# Mutating a minibinder against a Nocardia AMP-binding enzyme

The starting design was a 66-residue minibinder with four strands and a helix, set against an AMP-binding enzyme from Nocardia, possibly a single domain of it.

Target: MAWTKSGELEYLGRTDFQVKLRGLRIELGEIEAALSAQPGVAQSVVVVRSDLHAGDQLVGYVVAGSDASVDVAAVRAGLSAVLPGYMVPAAIVV

Starting binder: HNIERFRYRFPYDKKYERSVTMEGKKQNGIWLFAFYSKRLPDIVKTFKSESEALRAFREYIERVKQ

In silico complex, binder last:
Amino acid sequence: MAWTKSGELEYLGRTDFQVKLRGLRIELGEIEAALSAQPGVAQSVVVVRSDLHAGDQLVGYVVAGSDASVDVAAVRAGLSAVLPGYMVPAAIVV
Amino acid sequence: HNIERFRYRFPYDKKYERSVTMEGKKQNGIWLFAFYSKRLPDIVKTFKSESEALRAFREYIERVKQ
């Protein structure tokens, strides 16, 4: 795909839902399921970002349902109640 | 059952300081992608197709250009 005059689009391939972070195996799908179970969340995806200052970090992206709202603090609290601390995303973005 | 990742690298950006990423998956017939960069706020959206996601990604890239 070559649709820019001034840069390069790269397809970086596919990543498994299981990643290794600081020696721990993490199933991203488990985090996504927990996010999607939170009030107002219609869809979610969890990625590992390596472009942040603190090194590799989990980030959760959340799409609210129609006419719903998502409270990030409440979502984080809900995740902390059901997931080990190392599986709770460093950031949750709506 | 995989996350797909695309990255746009601007010319003369050897350290990828301006690069932008689209990362996401197809779930239940819907494409879910996050757009992110070091320069702009992250966006997460759903799309009917990968082609529509890539079109929106181009618009996001233009905002990084400033």

The binder's first strand paired with target residues Glu8 to Gly13. Its other strands lay over the target's Val45, Val47 and Tyr61, and its helix touched target Trp3. No binder was made or assayed, so all structures and binding effects here are predictions. Each round mutated the best design so far, called the reference.

## 1. Binder positions 2, 6 and 8

The first round combined p.Asn2Pro, p.Phe6Tyr and p.Tyr8Phe. Asn2 had touched target Arg14 and Phe6 target Tyr11, while Tyr8 had hydrogen-bonded to target Thr4 and Gly7. The modelled interface improved greatly, and all three mutations entered the reference. Pro2 made little contact, Tyr6 stayed on target Tyr11, and Phe8 packed against target Trp3 and Gly7 to Leu9. A nonpolar side chain may suit that patch, though no mutation was isolated.

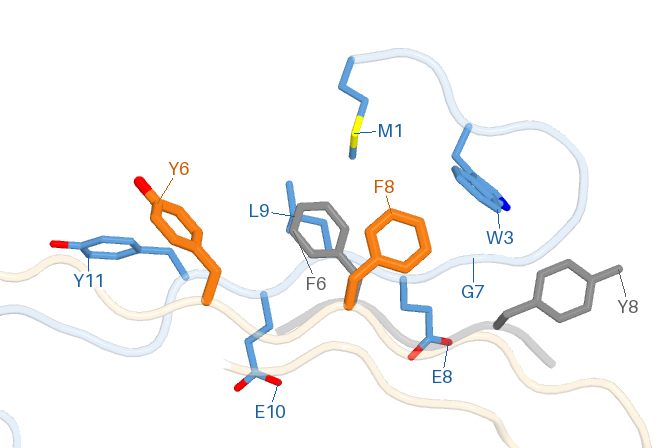
Mutations p.Tyr8Phe and p.Phe6Tyr near target Trp3, Leu9 and Tyr11, with the old binder overlaid on the new pose, old side chains gray, new ones orange and target residues blue. Here and below, any dashes link polar atoms that lie close in one sampled model; the discussion ignores those that don't recur across predictions.

## 2. Binder positions 5, 25 and 54

Next came p.Arg5Lys, p.Lys25Arg and p.Leu54Asn. Arg5 and Lys25 had formed salt bridges with target Glu32, and Leu54 had touched target Trp3. The variant underperformed in silico. Both bridges survived, but Lys5 lost the backbone pairing with target Leu12 and Gly13, and Arg25 lost packing on target Val45. Charge alone was apparently insufficient.

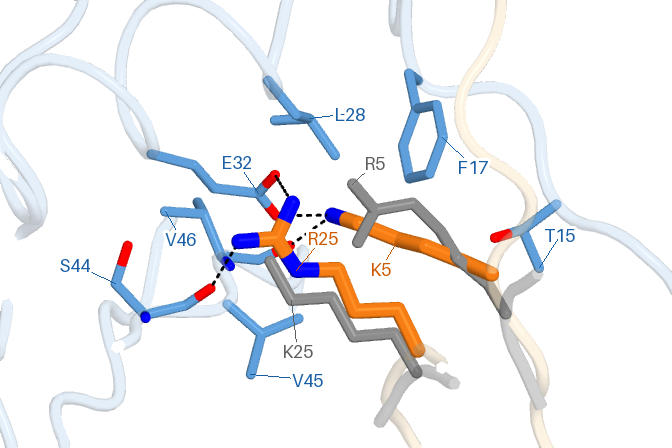
Mutations p.Arg5Lys and p.Lys25Arg beside target Phe17, Glu32 and Ser44.

## 3. Binder positions 4, 8 and 34

Mutations p.Glu4Asp, p.Phe8Trp and p.Ala34Leu replaced residues resting on the target's Tyr11, its Trp3–Leu9 patch and its Tyr61, respectively. The modelled interaction became much weaker. Leu34 added target Val47, but Asp4 made only glancing contact and Trp8 retained just target Leu9, perhaps because its ring was too large.

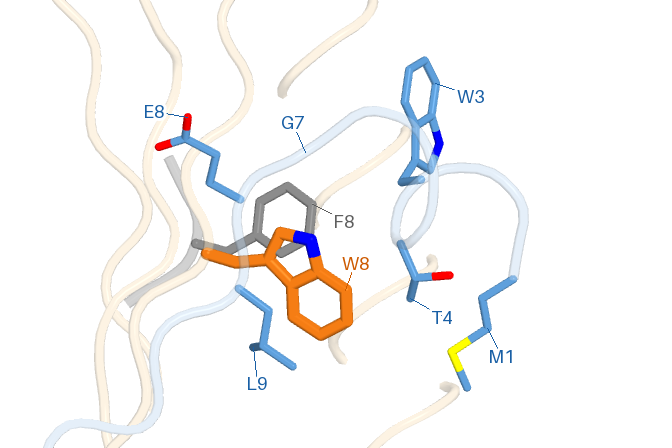
Mutation p.Phe8Trp with target Trp3, Gly7, Glu8 and Leu9.

## 4. Binder positions 37, 50 and 54

This round introduced p.Ser37Gly, p.Glu50Asp and p.Leu54Val. Ser37 had grazed target Arg49, Glu50 had lacked a steady partner, and Leu54 had met target Trp3. The variant was about level by the score, leaving the reference in place. Val54 lost its contact and the other two remained peripheral, suggesting that these positions contributed little.

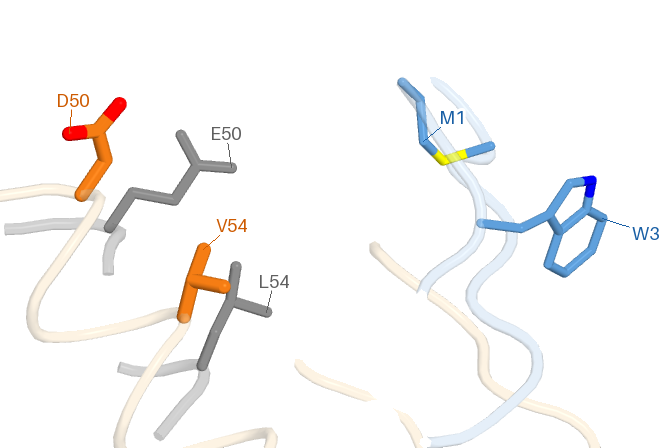
Mutations p.Leu54Val and p.Glu50Asp with target Met1 and Trp3.

## 5. Binder positions 23, 32 and 50

With p.Glu23Arg, p.Leu32Tyr and p.Glu50Leu, the round changed residues touching target Leu12 and Val47, target Gln43 to Val45, and nothing steadily, respectively. By the model, this variant was far less likely to bind. Arg23 hydrogen-bonded to target Val48 but left Leu12, and Tyr32 kept only target Gln43. An aromatic ring may have fitted poorly over that strand.

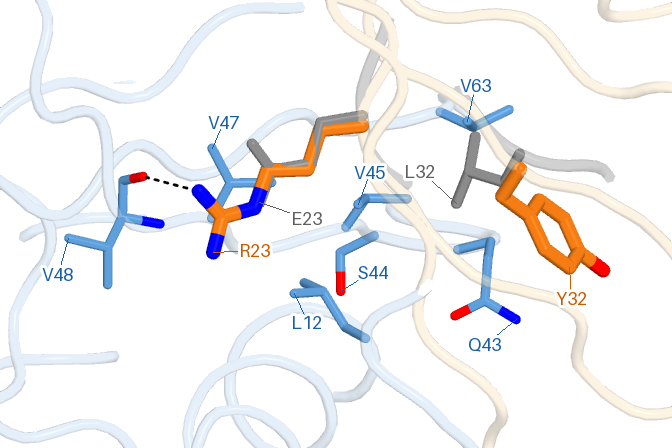
Mutations p.Glu23Arg and p.Leu32Tyr near target Leu12, Gln43, Val45 and Val48.

## 6. Binder positions 10, 23 and 42

The mutations were p.Phe10Ala, p.Glu23Asn and p.Asp42Leu. Phe10 had touched target Trp3, Glu23 had spanned target Leu12 and Val47, and Asp42 had bonded to target Arg49 and Tyr61. The modelled interface deteriorated sharply. Ala10 and Asn23 made less contact, while Leu42 packed on target Tyr61 and Val93. Losing the aspartate's salt bridge and hydrogen bond plausibly contributed.

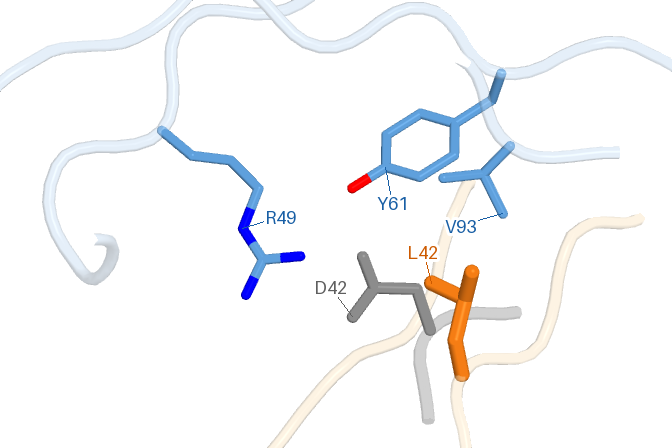
Mutation p.Asp42Leu among target Arg49, Tyr61 and Val93.

## 7. Binder positions 6 and 61

Here p.Tyr6Phe and p.Ile61Met altered residues lying against target Tyr11 and Trp3, respectively. Performance in silico was essentially unchanged, and neither was kept. Phe6 still packed on target Tyr11, while Met61 had no steady partner. Both the hydroxyl and this helix contact seemed dispensable.

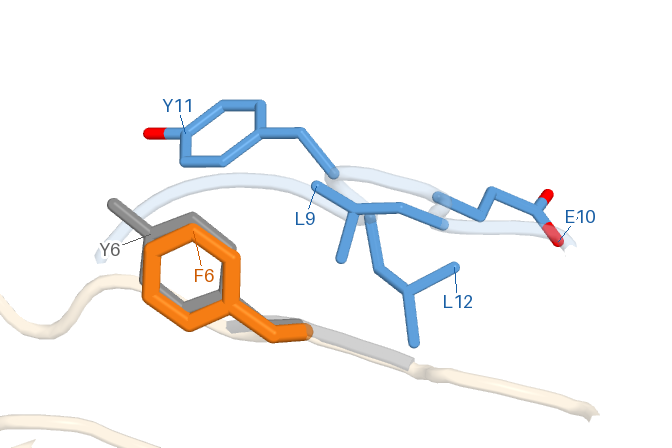
Mutation p.Tyr6Phe beside target Leu9 and Tyr11.

## 8. Binder positions 9 and 42

Mutations p.Arg9Asp and p.Asp42Phe replaced the salt-bridge partners of target Glu8 and Arg49, respectively. The result was inferior by the score. Asp9 lost steady contact, possibly repelled by the target's Glu8 and Glu10. Phe42 packed on target Tyr61, Val93 and Val94 but could not pair with Arg49.

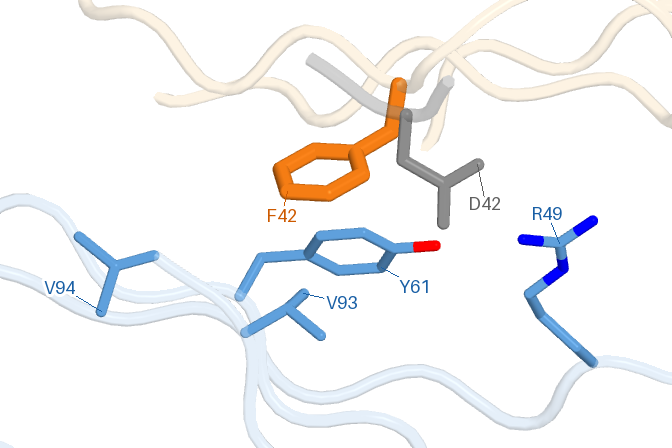
Mutation p.Asp42Phe with target Arg49, Tyr61, Val93 and Val94.

## 9. Binder positions 10, 30 and 44

The round applied p.Phe10Gln, p.Ile30Leu and p.Val44Trp. Phe10 had met target Trp3, Ile30 had brushed target Gln43, and Val44 had rested on target Tyr61 and Val63. The modelled interaction held about steady, so the reference stood. Gln10 hydrogen-bonded to target Ser6, and Trp44 kept target Tyr61 while reaching Val62, Val93 and Val94. Position 44 apparently had room to spare.

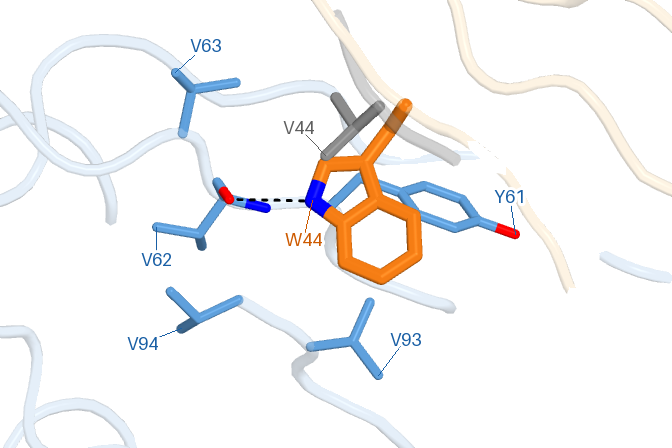
Mutation p.Val44Trp near target Tyr61, Val62, Val93 and Val94.

## 10. Binder positions 10 and 58

Both p.Phe10Tyr and p.Arg58Phe affected neighbours of target Trp3. The modelled interface was comparable, and neither mutation was retained. Tyr10 moved to target Ser6 and Phe58 stayed on target Trp3, suggesting a tolerant edge.

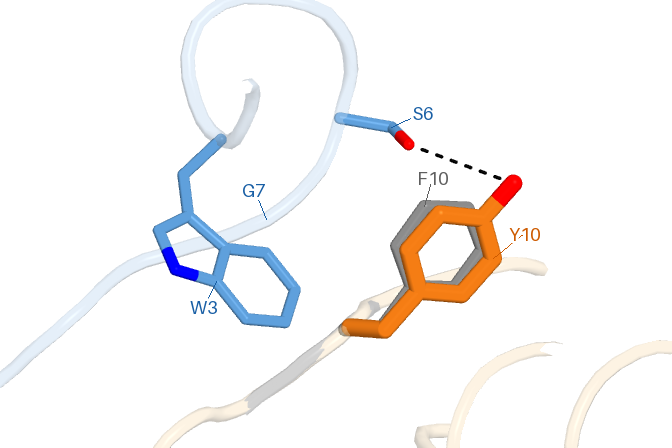
Mutation p.Phe10Tyr with target Trp3, Ser6 and Gly7.

## 11. Binder positions 3, 5 and 58

This variant carried p.Ile3Lys, p.Arg5Tyr and p.Arg58Glu. Ile3 had paired with target Thr15, Arg5 had engaged target Leu12, Gly13 and Glu32, and Arg58 had touched target Trp3. By the model, it was about as likely to bind, and the reference remained. Backbone pairing persisted, and Glu58 hydrogen-bonded to target Trp3. Target Glu32 gained a hydrogen bond from Tyr5 and a salt bridge from Lys3, which may have compensated for the arginine.

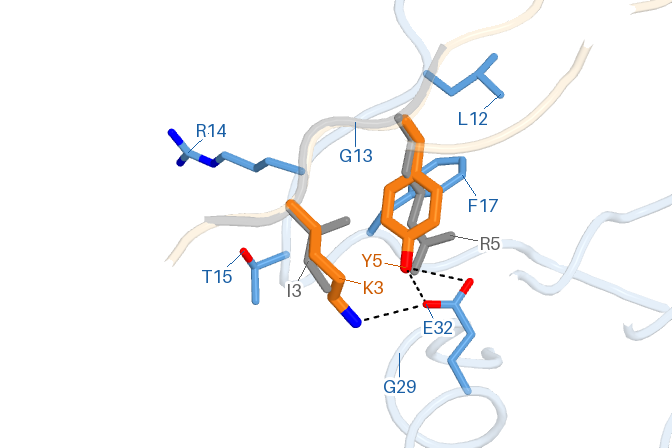
Mutations p.Arg5Tyr and p.Ile3Lys near target Leu12, Thr15, Phe17 and Glu32.

## 12. Binder positions 8 and 32

Mutations p.Phe8Met and p.Leu32Val were tried together. Phe8 had covered target Trp3 and Gly7 to Leu9, and Leu32 target Gln43 to Val45. The modelled interaction grew stronger, and this design became the reference. Met8 kept target Gly7 to Leu9, Val32 kept target Gln43 and Val45, and binder Ile30 and Thr46 now packed on that glutamine. Slimmer side chains may have allowed closer seating, and valine suits a strand, but neither mutation could be credited alone.

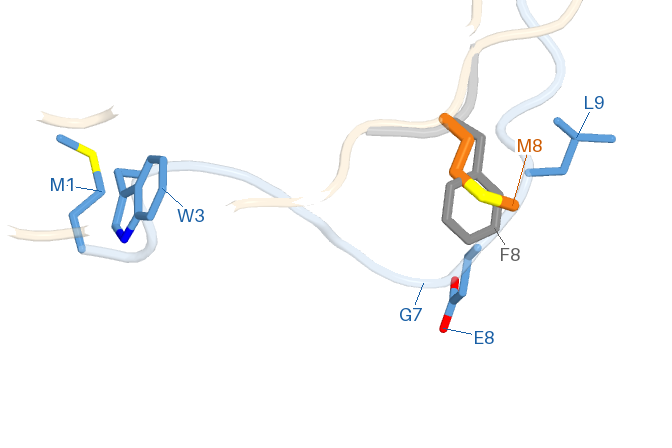
Mutation p.Phe8Met beside target Trp3, Gly7, Glu8 and Leu9.

## 13. Binder positions 6, 42 and 44

The next set was p.Tyr6Phe, p.Asp42Lys and p.Val44Asp. Tyr6 had touched target Leu9 and Tyr11, Asp42 target Arg49 and Tyr61, and Val44 target Tyr61 and Val63. The variant underperformed badly in silico. No reliable pose emerged, so new contacts could not be assigned. Since Phe6 had been tolerated earlier, the likelier causes were a positive charge facing target Arg49 and a carboxylate on a hydrophobic patch.

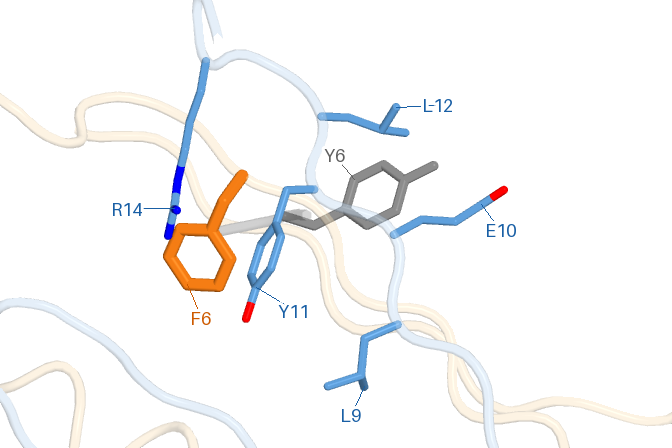
Mutation p.Tyr6Phe with target Leu9, Glu10 and Tyr11.

## 14. Binder positions 5, 23 and 36

Mutations p.Arg5Trp, p.Glu23Tyr and p.Tyr36Trp replaced partners of target Glu32, target Leu12 and Val47, and target Arg49, respectively. The modelled interaction weakened greatly. The new rings packed on target residues including Phe17, Val45 and Tyr61, but the pose shifted. Binder positions 3 and 5 lost their backbone pairing, and position 5 its salt bridge. The combined bulk may have displaced the strand.

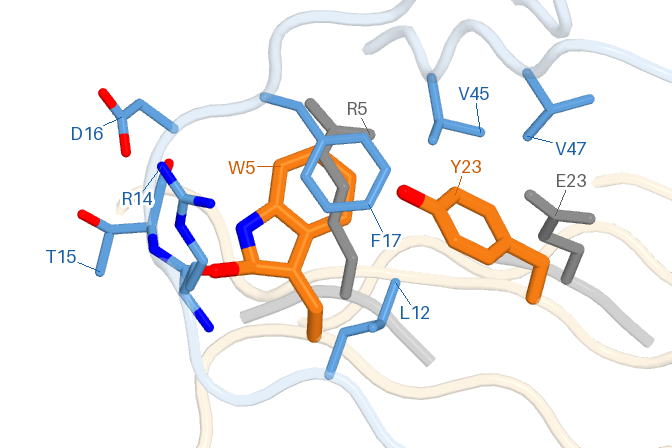
Mutations p.Arg5Trp and p.Glu23Tyr near target Leu12, Phe17, Val45 and Val47.

## 15. Binder positions 3, 5 and 9

This round joined p.Ile3Lys, p.Arg5Lys and p.Arg9Leu. Ile3 had paired with target Thr15, Arg5 with target Leu12 and Gly13, and Arg9 had skimmed target Ser6 and Gly7. The design was less likely to bind, by the model. Lys5 still bridged to target Glu32 but now paired with Thr15, Leu9 paired with target Glu10, and Lys3 nearly lost contact. The strand appeared to have slipped out of register.

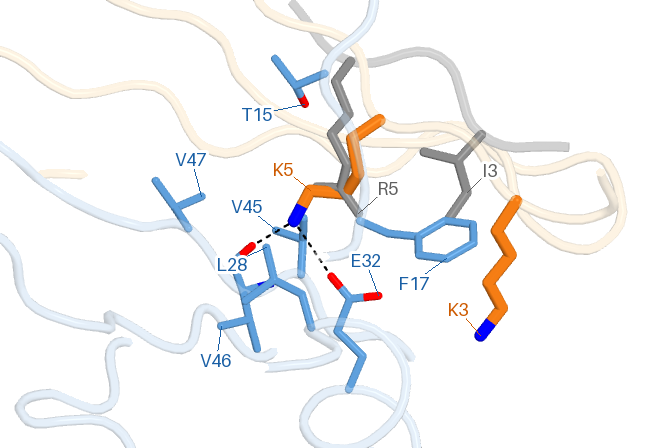
Mutations p.Arg5Lys and p.Ile3Lys with target Thr15, Phe17, Glu32 and Val46.

## 16. Binder positions 32 and 36

Under p.Val32Ala and p.Tyr36Pro, the residues changed were those packing on target Gln43 and Val45 and on target Arg49. The variant was far inferior by the score. Ala32 no longer reached target Val45. Pro36 still touched target Arg49, but proline lacks a backbone amide hydrogen and may have distorted the strand.

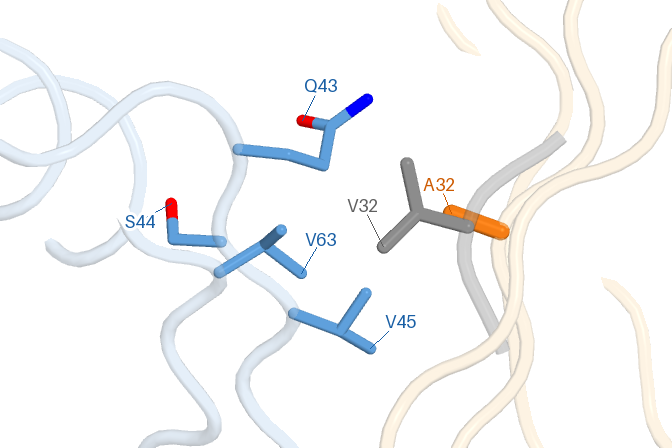
Mutation p.Val32Ala beside target Gln43, Ser44 and Val45.

## 17. Binder positions 5 and 8

The pair p.Arg5Val and p.Met8Gly replaced side chains touching target Phe17 and Glu32, and target Gly7 to Leu9, respectively. The modelled interface deteriorated severely. Val5 preserved the backbone pairing but lost both of those partners, and Gly8 made scant contact. Pairing apparently needed side-chain support.

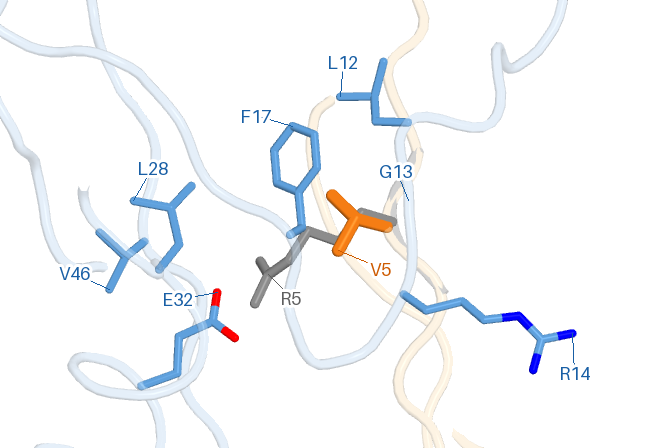
Mutation p.Arg5Val with target Leu12, Gly13, Phe17 and Glu32.

## 18. Binder positions 6, 9 and 36

The mutations were p.Tyr6Met, p.Arg9Lys and p.Tyr36Phe. Tyr6 had packed on target Leu9 and Tyr11, Arg9 had grazed target Ser6 and Gly7, and Tyr36 had met target Arg49. In silico, the variant underperformed. Phe36 added target Val47 and Lys9 stayed marginal, while Met6 lost target Tyr11, which may prefer an aromatic partner.

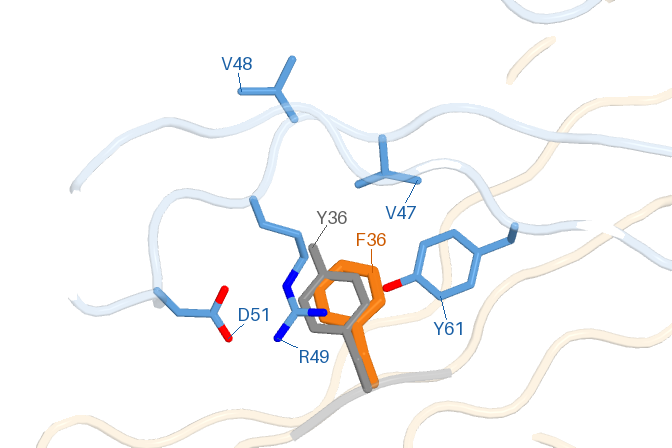
Mutation p.Tyr36Phe near target Val47, Arg49 and Asp51.

## 19. Binder positions 23 and 44

Mutations p.Glu23Leu and p.Val44Ala altered residues spanning target Leu12 and Val47, and target Tyr61 and Val63, respectively. The modelled interaction got weaker. Leu23 kept only target Val47 and Ala44 only target Tyr61, so reduced packing was a plausible cause.

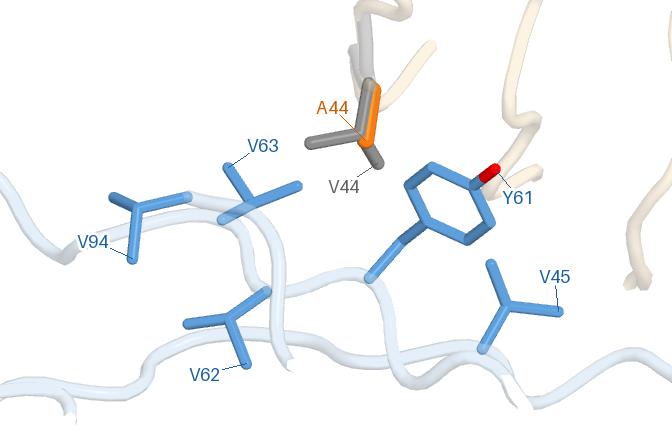
Mutation p.Val44Ala beside target Tyr61 and Val63.

## What the target wants from a binder

The best design was the reference from round 12, carrying p.Asn2Pro, p.Phe6Tyr, p.Tyr8Met and p.Leu32Val. It was far superior to the start by the score, with a confidently predicted interface.

Final binder: HPIERYRMRFPYDKKYERSVTMEGKKQNGIWVFAFYSKRLPDIVKTFKSESEALRAFREYIERVKQ

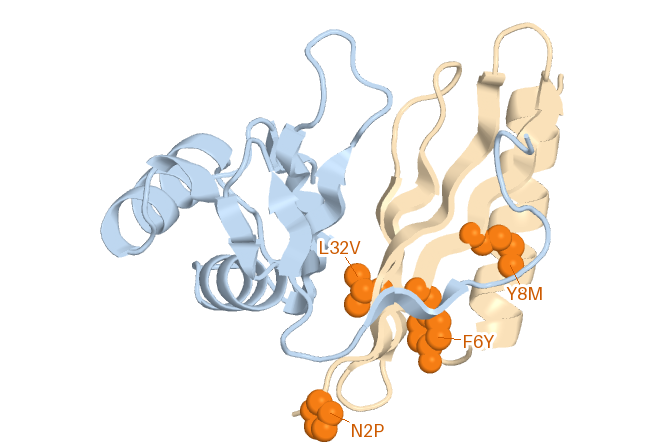
The final complex, with the target pale blue, the binder pale orange and side chains differing from the start as orange spheres.

Because mutations came in groups, preferences at single positions remained inferences. The predictions favored a binder strand paired in register with target Glu10, Leu12, Gly13 and Thr15. Along it, they favored Arg5 reaching target Phe17 and Glu32, an aromatic residue at position 6 against target Tyr11, and methionine or phenylalanine at position 8 against target Leu9.

Across the sheet, they favored Glu23 spanning target Leu12 and Val47, valine at position 32 over target Val45, and Tyr36 against target Arg49. Position 42 suited an aspartate bonded to target Arg49 and Tyr61, and position 44 a hydrophobic residue larger than alanine. The binder's Lys25 and Arg7 supplied further salt bridges to target Glu32 and Glu10, while positions 10, 58 and 61 tolerated change.

The predictions argued against lysine, valine or tryptophan at binder position 5, very large or very small residues at 8 and 32, proline at 36, acid at 44, and trading the polar bonds of Asp42 for extra packing.